Reading a nanobody interface on a Bradyrhizobium DUF4262 protein

The surface covered by this nanobody is made mostly of helices and neighbouring loops, where hydrophobic side chains lie among charged ones. It belongs to a DUF4262 domain-containing protein from Bradyrhizobium. Every structure and binding effect described here is computed, not measured.

Target sequence: MFRDFEWPIAQEEADEALLRNIRERGCHILTGGGDNENPPYAFSVGLALNYAQAEIIVFGMAPLQAARAIDTVCSRATFGKKFIDGDISSDVIPGRKACFVEVPVEFYEKYLGAALWFYQNWPEPFPCLQLVWSDSEGRFPWEAGFDPALRKDQPILRGVS

Starting nanobody: EVQLVESGGGLVQPGGSLRLSCTTSTSISSLFSTGWYRQAPGKQRELVASIRRSDRKYYADSMKGRFTISRDNARNTVFLEMNNLTTEDTAVYYCNALERGPGFIFLQYWGQGTQVTVSS

In silico complex, binder last:
Amino acid sequence: MFRDFEWPIAQEEADEALLRNIRERGCHILTGGGDNENPPYAFSVGLALNYAQAEIIVFGMAPLQAARAIDTVCSRATFGKKFIDGDISSDVIPGRKACFVEVPVEFYEKYLGAALWFYQNWPEPFPCLQLVWSDSEGRFPWEAGFDPALRKDQPILRGVS
Amino acid sequence: EVQLVESGGGLVQPGGSLRLSCTTSTSISSLFSTGWYRQAPGKQRELVASIRRSDRKYYADSMKGRFTISRDNARNTVFLEMNNLTTEDTAVYYCNALERGPGFIFLQYWGQGTQVTVSS
Repeated sequence: MFRDFEWPIAQEEADEALLRNIRERGCHILTGGGDNENPPYAFSVGLALNYAQAEIIVFGMAPLQAARAIDTVCSRATFGKKFIDGDISSDVIPGRKACFVEVPVEFYEKYLGAALWFYQNWPEPFPCLQLVWSDSEGRFPWEAGFDPALRKDQPILRGVS
Repeated sequence: EVQLVESGGGLVQPGGSLRLSCTTSTSISSLFSTGWYRQAPGKQRELVASIRRSDRKYYADSMKGRFTISRDNARNTVFLEMNNLTTEDTAVYYCNALERGPGFIFLQYWGQGTQVTVSS
């Protein structure tokens, strides 16, 4: 457990809201994308500090569904579950398989700015996993037969083949 | 706008050492971070090392123990000391800086890159 983490000092209202949620609710959830450049996505800030759980980013889901998936990971982490790279779960997204895939630090400034800001004093790059959901046949984007029309909905940040 | 100028690249034999420098056009103490990435042919650009405003240093796992990042705030320069180089370290090395923008947006700046070639 990282007991000596130096919390950043809020400079804007958004900073204060983020710090309050991490302190009071265990994590803060942000959304982005849904524009010409990126599909919609959501991500967490605070799981690593509070629960030793990598932060979560998920693409291509409606905001409420994405928030629920992240909240499920958070809830499981409060009871000691730890999701790591390569884990597969059928419980995080109802009716779908999900795979947790390490996010390379090269993507942090593009997608995870709030986490970069919050973890500016973290001793290592904070850990983050992408929650990758399966198609209707239970196949992930890197598997043969995966629906190619769904690839735009969730770019795989690790660059799966 | 932050401008970054790298120097110190070149050809080196396996087992050799090299020091890269990057000079910034603004005070590096005002930037969120400065650091180094590299990109080998056919591979994705990857983090090598970064240094935060607070002097906290981060290294990619494969570089730990061989590479050292440091800075000289008075000269607006960040350095990468590379030791025990192998052919796997052959890549273009890019200086990188992050400046915090509004909200949680970070503005990212890149140098033009400097070639490092490890070959006998």

Numbering runs sequentially along each chain, not by an antibody scheme. Each candidate is made from and compared with the incumbent, the best design so far. Edited residues are always the binder's, and the residues they touch are the target's.

Problem. Gln108 in CDR3 grazes the target's Glu109. After p.Gln108Leu, does the binder bind more or less avidly?

Solution. Less avidly, the prediction says, and the starting design stays. No reliable binding arrangement emerges, and so light an original contact does little to explain why.

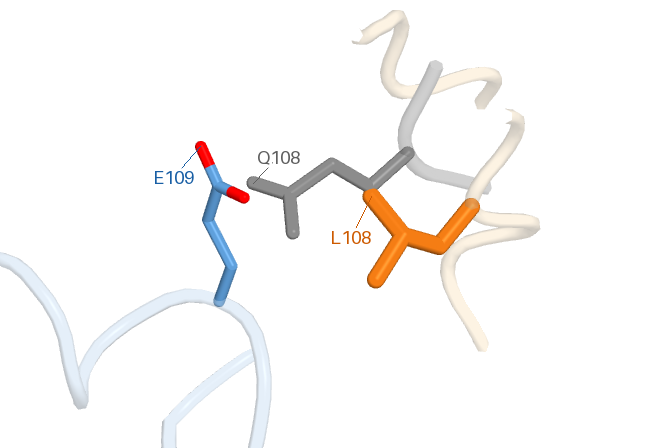
The p.Gln108Leu edit beside target Glu109, with the old side chain gray, the new one orange and target residues blue. The close-ups each come from a single predicted structure, whose polar contacts are dashed; a bond that most other predictions lack is treated as absent in the text.

Problem. In CDR3, the backbone of Gly103 hydrogen-bonds to Glu12, while Phe104 nestles among Ala14, Asp15, Leu18, Leu30, Ala114 and Trp117. Predict the direction in which p.Gly103Asn/p.Phe104Tyr shifts affinity.

Solution. Neither direction; predicted affinity is about unchanged, and the incumbent stays. Tyr104 occupies much the same pocket and hydrogen-bonds to Asp15, but Asn103 makes no lasting contact. The gain and loss may cancel.

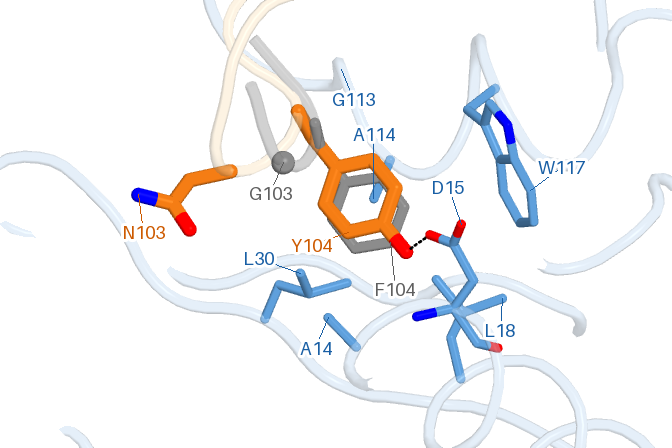
The p.Gly103Asn/p.Phe104Tyr edits, with target Asp15, Leu18, Leu30 and Trp117.

Problem. Ser33 in CDR1 has no consistent partner, and Phe104 fills its largely hydrophobic pocket. Could p.Ser33Ile/p.Phe104Leu cost the binder some of its grip?

Solution. No, the modelled grip tightens greatly, and this becomes the incumbent. Ile33 rests against Glu109. Leu104 keeps most of the pocket contacts and hydrogen-bonds to Glu12 through its backbone. Binder Phe106 gains Ala114, although binder Phe32 and Arg56 lose Gln120 and Pro123, respectively. Isoleucine may add buried surface and leucine may fit more easily, but their contributions cannot be separated.

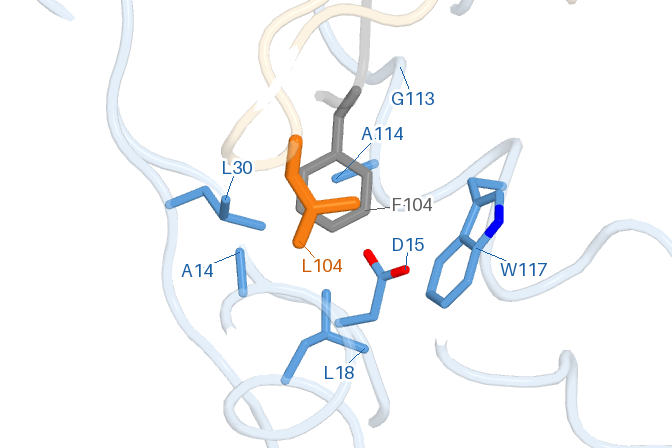
The p.Phe104Leu edit among target Ala14, Leu18, Leu30, Ala114 and Trp117.

Problem. Gly103 bonds to Glu12, and Phe106 in CDR3 lies over Gly113 and Ala114. True or false: p.Gly103Ala/p.Phe106Ile makes the binder weaker.

Solution. True, it is predicted to be much weaker, and both edits are dropped. The complex cannot be modelled with confidence. Branched isoleucine may cover those small helix residues less well than a flat ring, or alanine may restrict the loop.

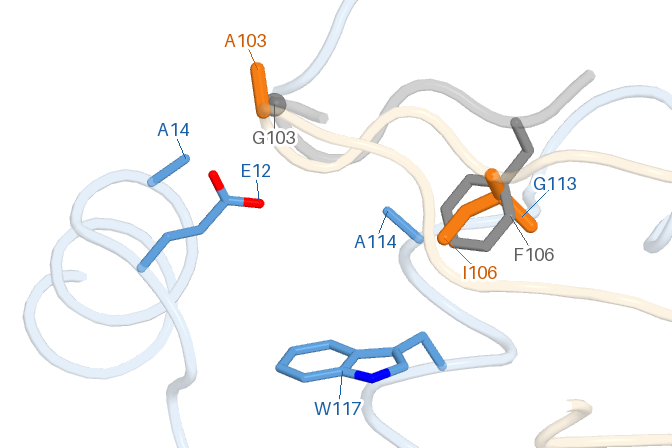
The p.Gly103Ala/p.Phe106Ile edits near target Glu12, Gly113, Ala114 and Trp117.

Problem. Ile33 leans on Glu109, and Arg52 in CDR2 brushes Leu116. Could p.Ile33Phe/p.Arg52Asn give the binder a tighter hold?

Solution. No, the computed hold is far looser, so the incumbent remains. The binder's placement becomes uncertain. A ring at 33 may crowd the interface, though the shorter side chain at 52 could also be responsible.

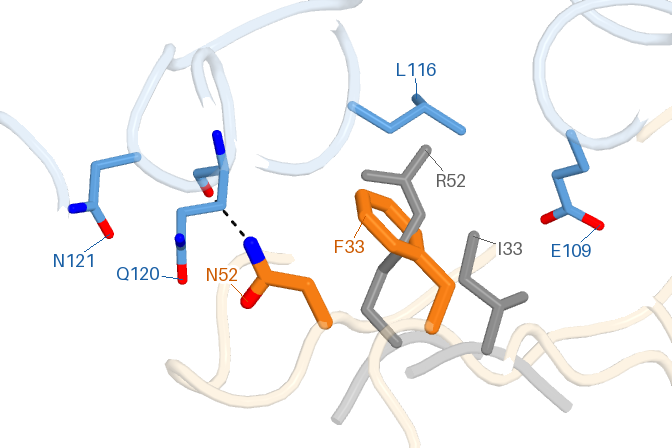
The p.Ile33Phe/p.Arg52Asn edits, with target Glu109, Leu116, Gln120 and Asn121.

Problem. Arg100 in CDR3 forms salt bridges with Glu12 and Asp15 and lies against Trp117. Is binding more or less avid after p.Arg100Asn?

Solution. Far less avid in the model, and arginine is kept. No trustworthy arrangement is found. Short, neutral asparagine cannot form salt bridges and offers little surface to the tryptophan, which probably explains the loss.

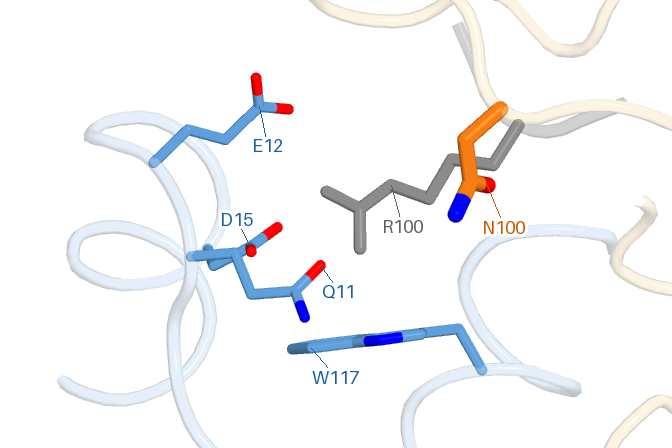
The p.Arg100Asn variant laid onto the earlier design's pose, near target Glu12, Asp15 and Trp117.

Problem. Phe32 in CDR1 presses against Leu116 and Trp117. Which way does p.Phe32Gly move affinity?

Solution. Downward; predicted affinity drops sharply, and phenylalanine stays. The variant finds no convincing position on the target. Removing the ring probably uncovers a hydrophobic patch, and glycine may also make the loop floppier.

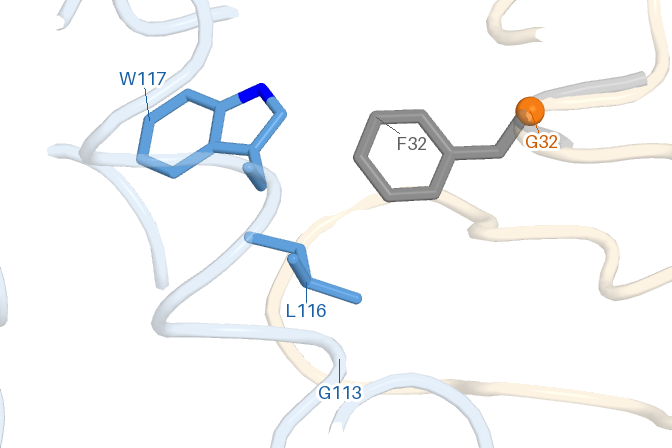
The p.Phe32Gly variant laid onto the earlier design's pose, with target Gly113, Leu116 and Trp117.

Problem. In CDR3, Leu98 just reaches Glu109, and Pro102 just reaches Glu12. Could p.Leu98Phe/p.Pro102Gly cost the binder some grip?

Solution. Yes, the expected grip loosens greatly, and neither edit is kept. No dependable complex results. Such faint contacts do not explain this, though the loop may need proline's stiffness or lack room for a ring at 98.

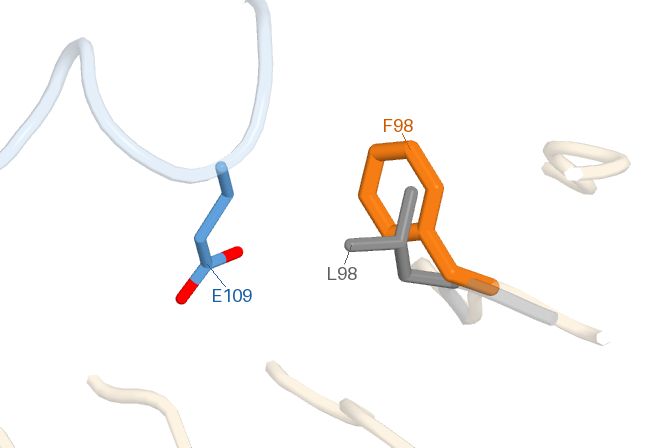
The p.Leu98Phe edit near target Glu109, with the variant laid onto the earlier design's pose.

Problem. Tyr58 in CDR2 now sits against Val105, while Gln108 skims Glu109 and Lys110. True or false: p.Tyr58Trp/p.Gln108Leu weakens the binder.

Solution. False, it is predicted to bind more strongly, and both edits enter the incumbent. Trp58 spreads across Leu116, Glu124 and Pro125, and Leu108 settles against Glu109 and Lys110. Elsewhere, binder Asn96 hydrogen-bonds to Glu109, Phe32 regains Gln120, and Phe106 regains Trp117. Since p.Gln108Leu alone lowered predicted binding earlier, the broad tryptophan ring is a tempting explanation, but the background has changed and neither edit is isolated here.

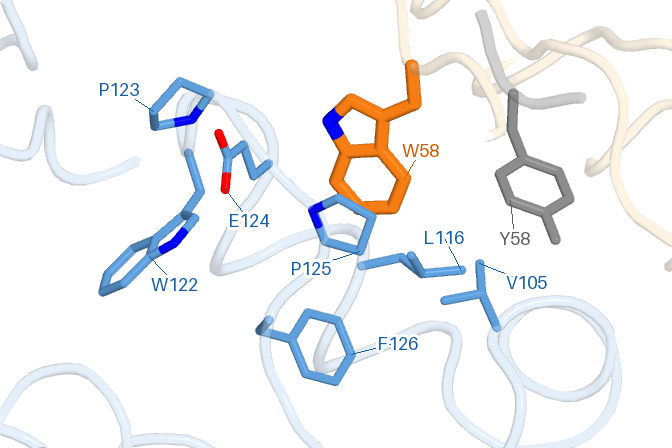
The p.Tyr58Trp edit, with target Val105, Leu116 and the stretch from Trp122 to Phe126.

Problem. Gly103 retains its backbone bond to Glu12, and Leu108 contacts Glu109 and Lys110. Could p.Gly103Leu/p.Leu108Tyr tighten the hold?

Solution. No, the predicted hold is much looser, and the candidate is set aside. Leu103 preserves the backbone bond, but Tyr108 touches only Lys110, and binder Gln44 loses Val160. These modest changes do not fully account for the drop; either larger side chain might strain CDR3.

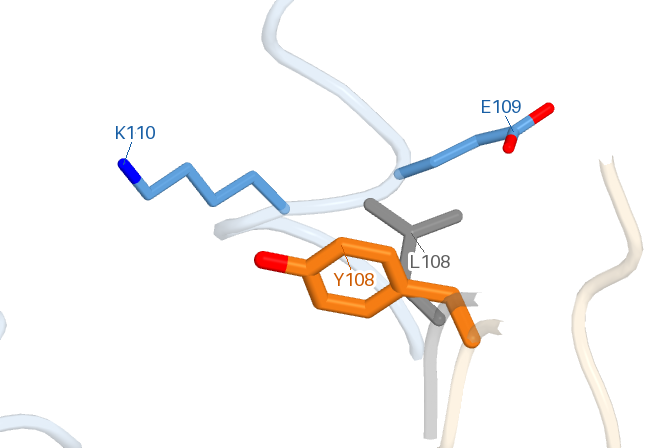
The p.Leu108Tyr edit beside target Glu109 and Lys110.

Problem. Phe32 covers Leu116, Trp117 and Gln120, while Leu104 occupies the pocket around Leu18, Ala114 and Trp117. After p.Phe32Trp/p.Leu104Tyr, is the binder more or less avid?

Solution. Much less avid, by prediction, and the incumbent stands. The model cannot place the binder reliably. Tyrosine at 104 was tolerated in an earlier candidate, so the trouble may be tryptophan at 32, or enlarging both side chains around Trp117 at once.

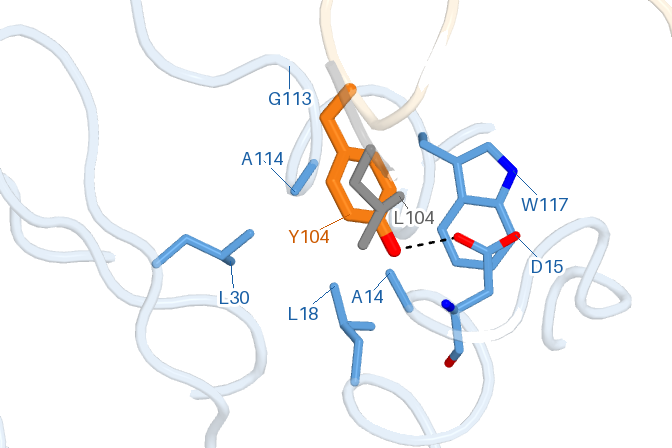
The p.Leu104Tyr edit among target Asp15, Leu18, Leu30, Ala114 and Trp117.

Problem. Arg52 makes only glancing contact with Leu116 and Gln120. Predict how p.Arg52Phe shifts affinity.

Solution. Upward; computed affinity rises, and this is the new incumbent. Phe52 lies firmly against both residues. Binder Arg56 gains Gln120 and Trp122, and Trp58 gains Phe126, although a few contacts fade, including Leu104's with Leu30. An uncharged ring probably suits this leucine and glutamine surface better than a flexible, charged chain.

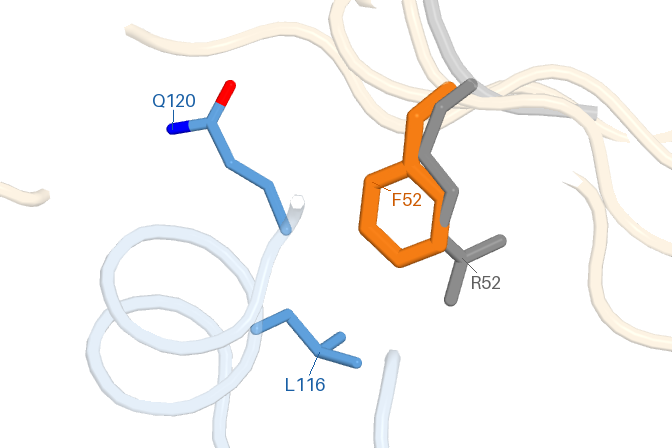
The p.Arg52Phe edit next to target Leu116 and Gln120.

Problem. Arg53 in CDR2 has no regular partner, and Gly101 in CDR3 grazes Glu12. Could p.Arg53Ile/p.Gly101Leu cost the binder any grip?

Solution. No, the modelled grip stays about as before, and the incumbent is retained. Ile53 only brushes Gln120, and Leu101 makes no persistent contact. Both positions seem peripheral, so added hydrophobic surface has little to cover.

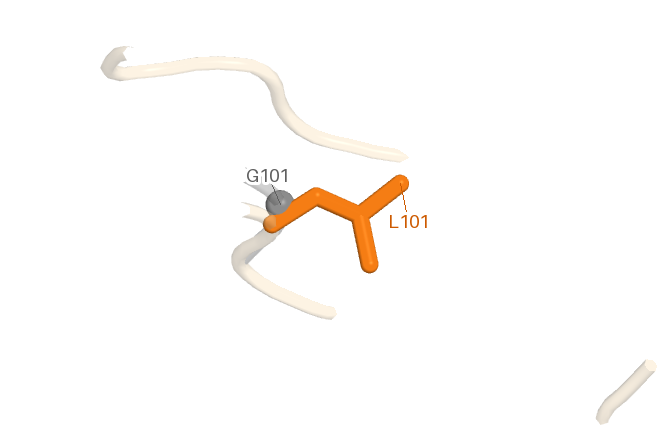
The p.Gly101Leu edit, with no target residue close enough to be drawn.

Problem. Phe52 rests on Leu116 and Gln120, and Pro102 lightly touches Glu12. True or false: p.Phe52Leu/p.Pro102Val makes a weaker binder.

Solution. True, far weaker in the prediction, so neither edit carries forward. Leu52 keeps Gln120 but loses Leu116, while Val102 still only skims Glu12. Binder Arg56 loses Gln120, and Trp58 loses Phe126. Leucine may be too small to support this cluster, though replacing proline could also matter.

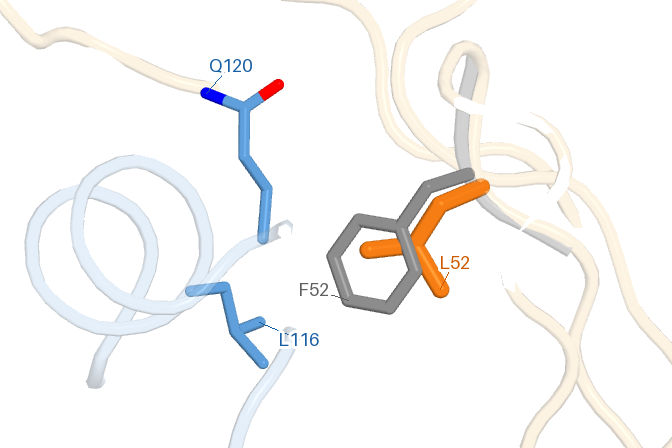
The p.Phe52Leu edit near target Leu116 and Gln120.

Problem. Near Phe52 and its partners Leu116 and Gln120, Ser54 in CDR2 brushes Gln120 and Asn121. Could p.Phe52Ser/p.Ser54Tyr give a tighter hold?

Solution. No, the expected hold is far looser, and the incumbent stays. Tyr54 leans on Gln120, but Ser52 makes no stable contact. Binder Arg56 loses Gln120 and Trp122, and binder Tyr37 loses a hydrogen bond to Glu109. A ring at 54 apparently does not substitute for one at 52.

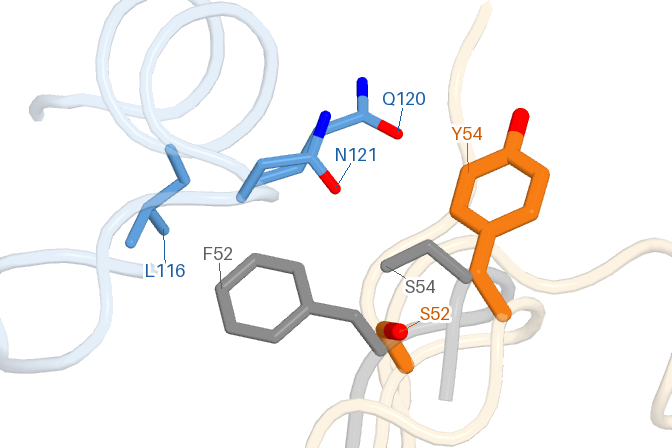
The p.Phe52Ser/p.Ser54Tyr edits, with target Leu116, Gln120 and Asn121.

The best design overall carries p.Ser33Ile/p.Arg52Phe/p.Tyr58Trp/p.Phe104Leu/p.Gln108Leu. It is predicted to bind far better than the start, with a confidently modelled interface.

Final nanobody: EVQLVESGGGLVQPGGSLRLSCTTSTSISSLFITGWYRQAPGKQRELVASIFRSDRKWYADSMKGRFTISRDNARNTVFLEMNNLTTEDTAVYYCNALERGPGLIFLLYWGQGTQVTVSS

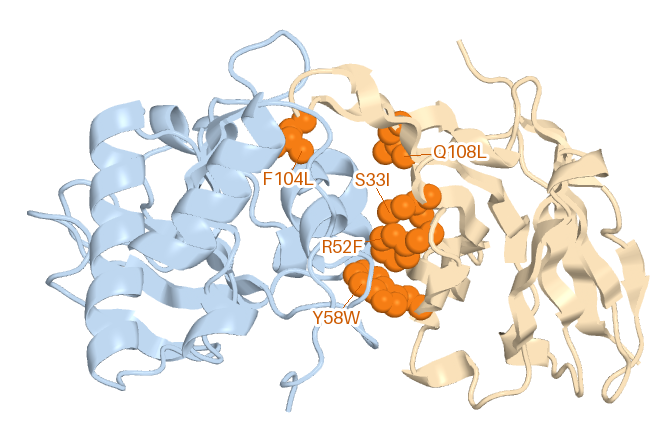
The final complex, with the target pale blue, the binder pale orange and side chains that differ from the start as orange spheres.

The predictions favor hydrophobic cover for the target's Leu116, Trp117 and Gln120, supplied by binder Phe32 and Phe52, with Ile33 also meeting Leu116 in the final model. Binder Trp58 and Arg56 extend this cover along the loop from Asn121 to Phe126 and hydrogen-bond to its backbone. In CDR3, they favor a long, positive side chain at 100 for the target's Glu12 and Asp15, leucine at 104 for the pocket beside Leu18, and a flat ring at 106 over Gly113 and Ala114. The target's Glu109 takes hydrogen bonds from binder Tyr37 and Asn96 and is flanked by Leu98 and Leu108.

The clearest support, from single edits, is for Phe32, Phe52 and Arg100, so the predictions argue against removing those rings or that charge. On the less certain evidence of paired edits, they also discourage bulkier rings at 32, 33, 98 and 108 and the replacement of Pro102 or Phe106, and they show no benefit from hydrophobic side chains at 53 and 101.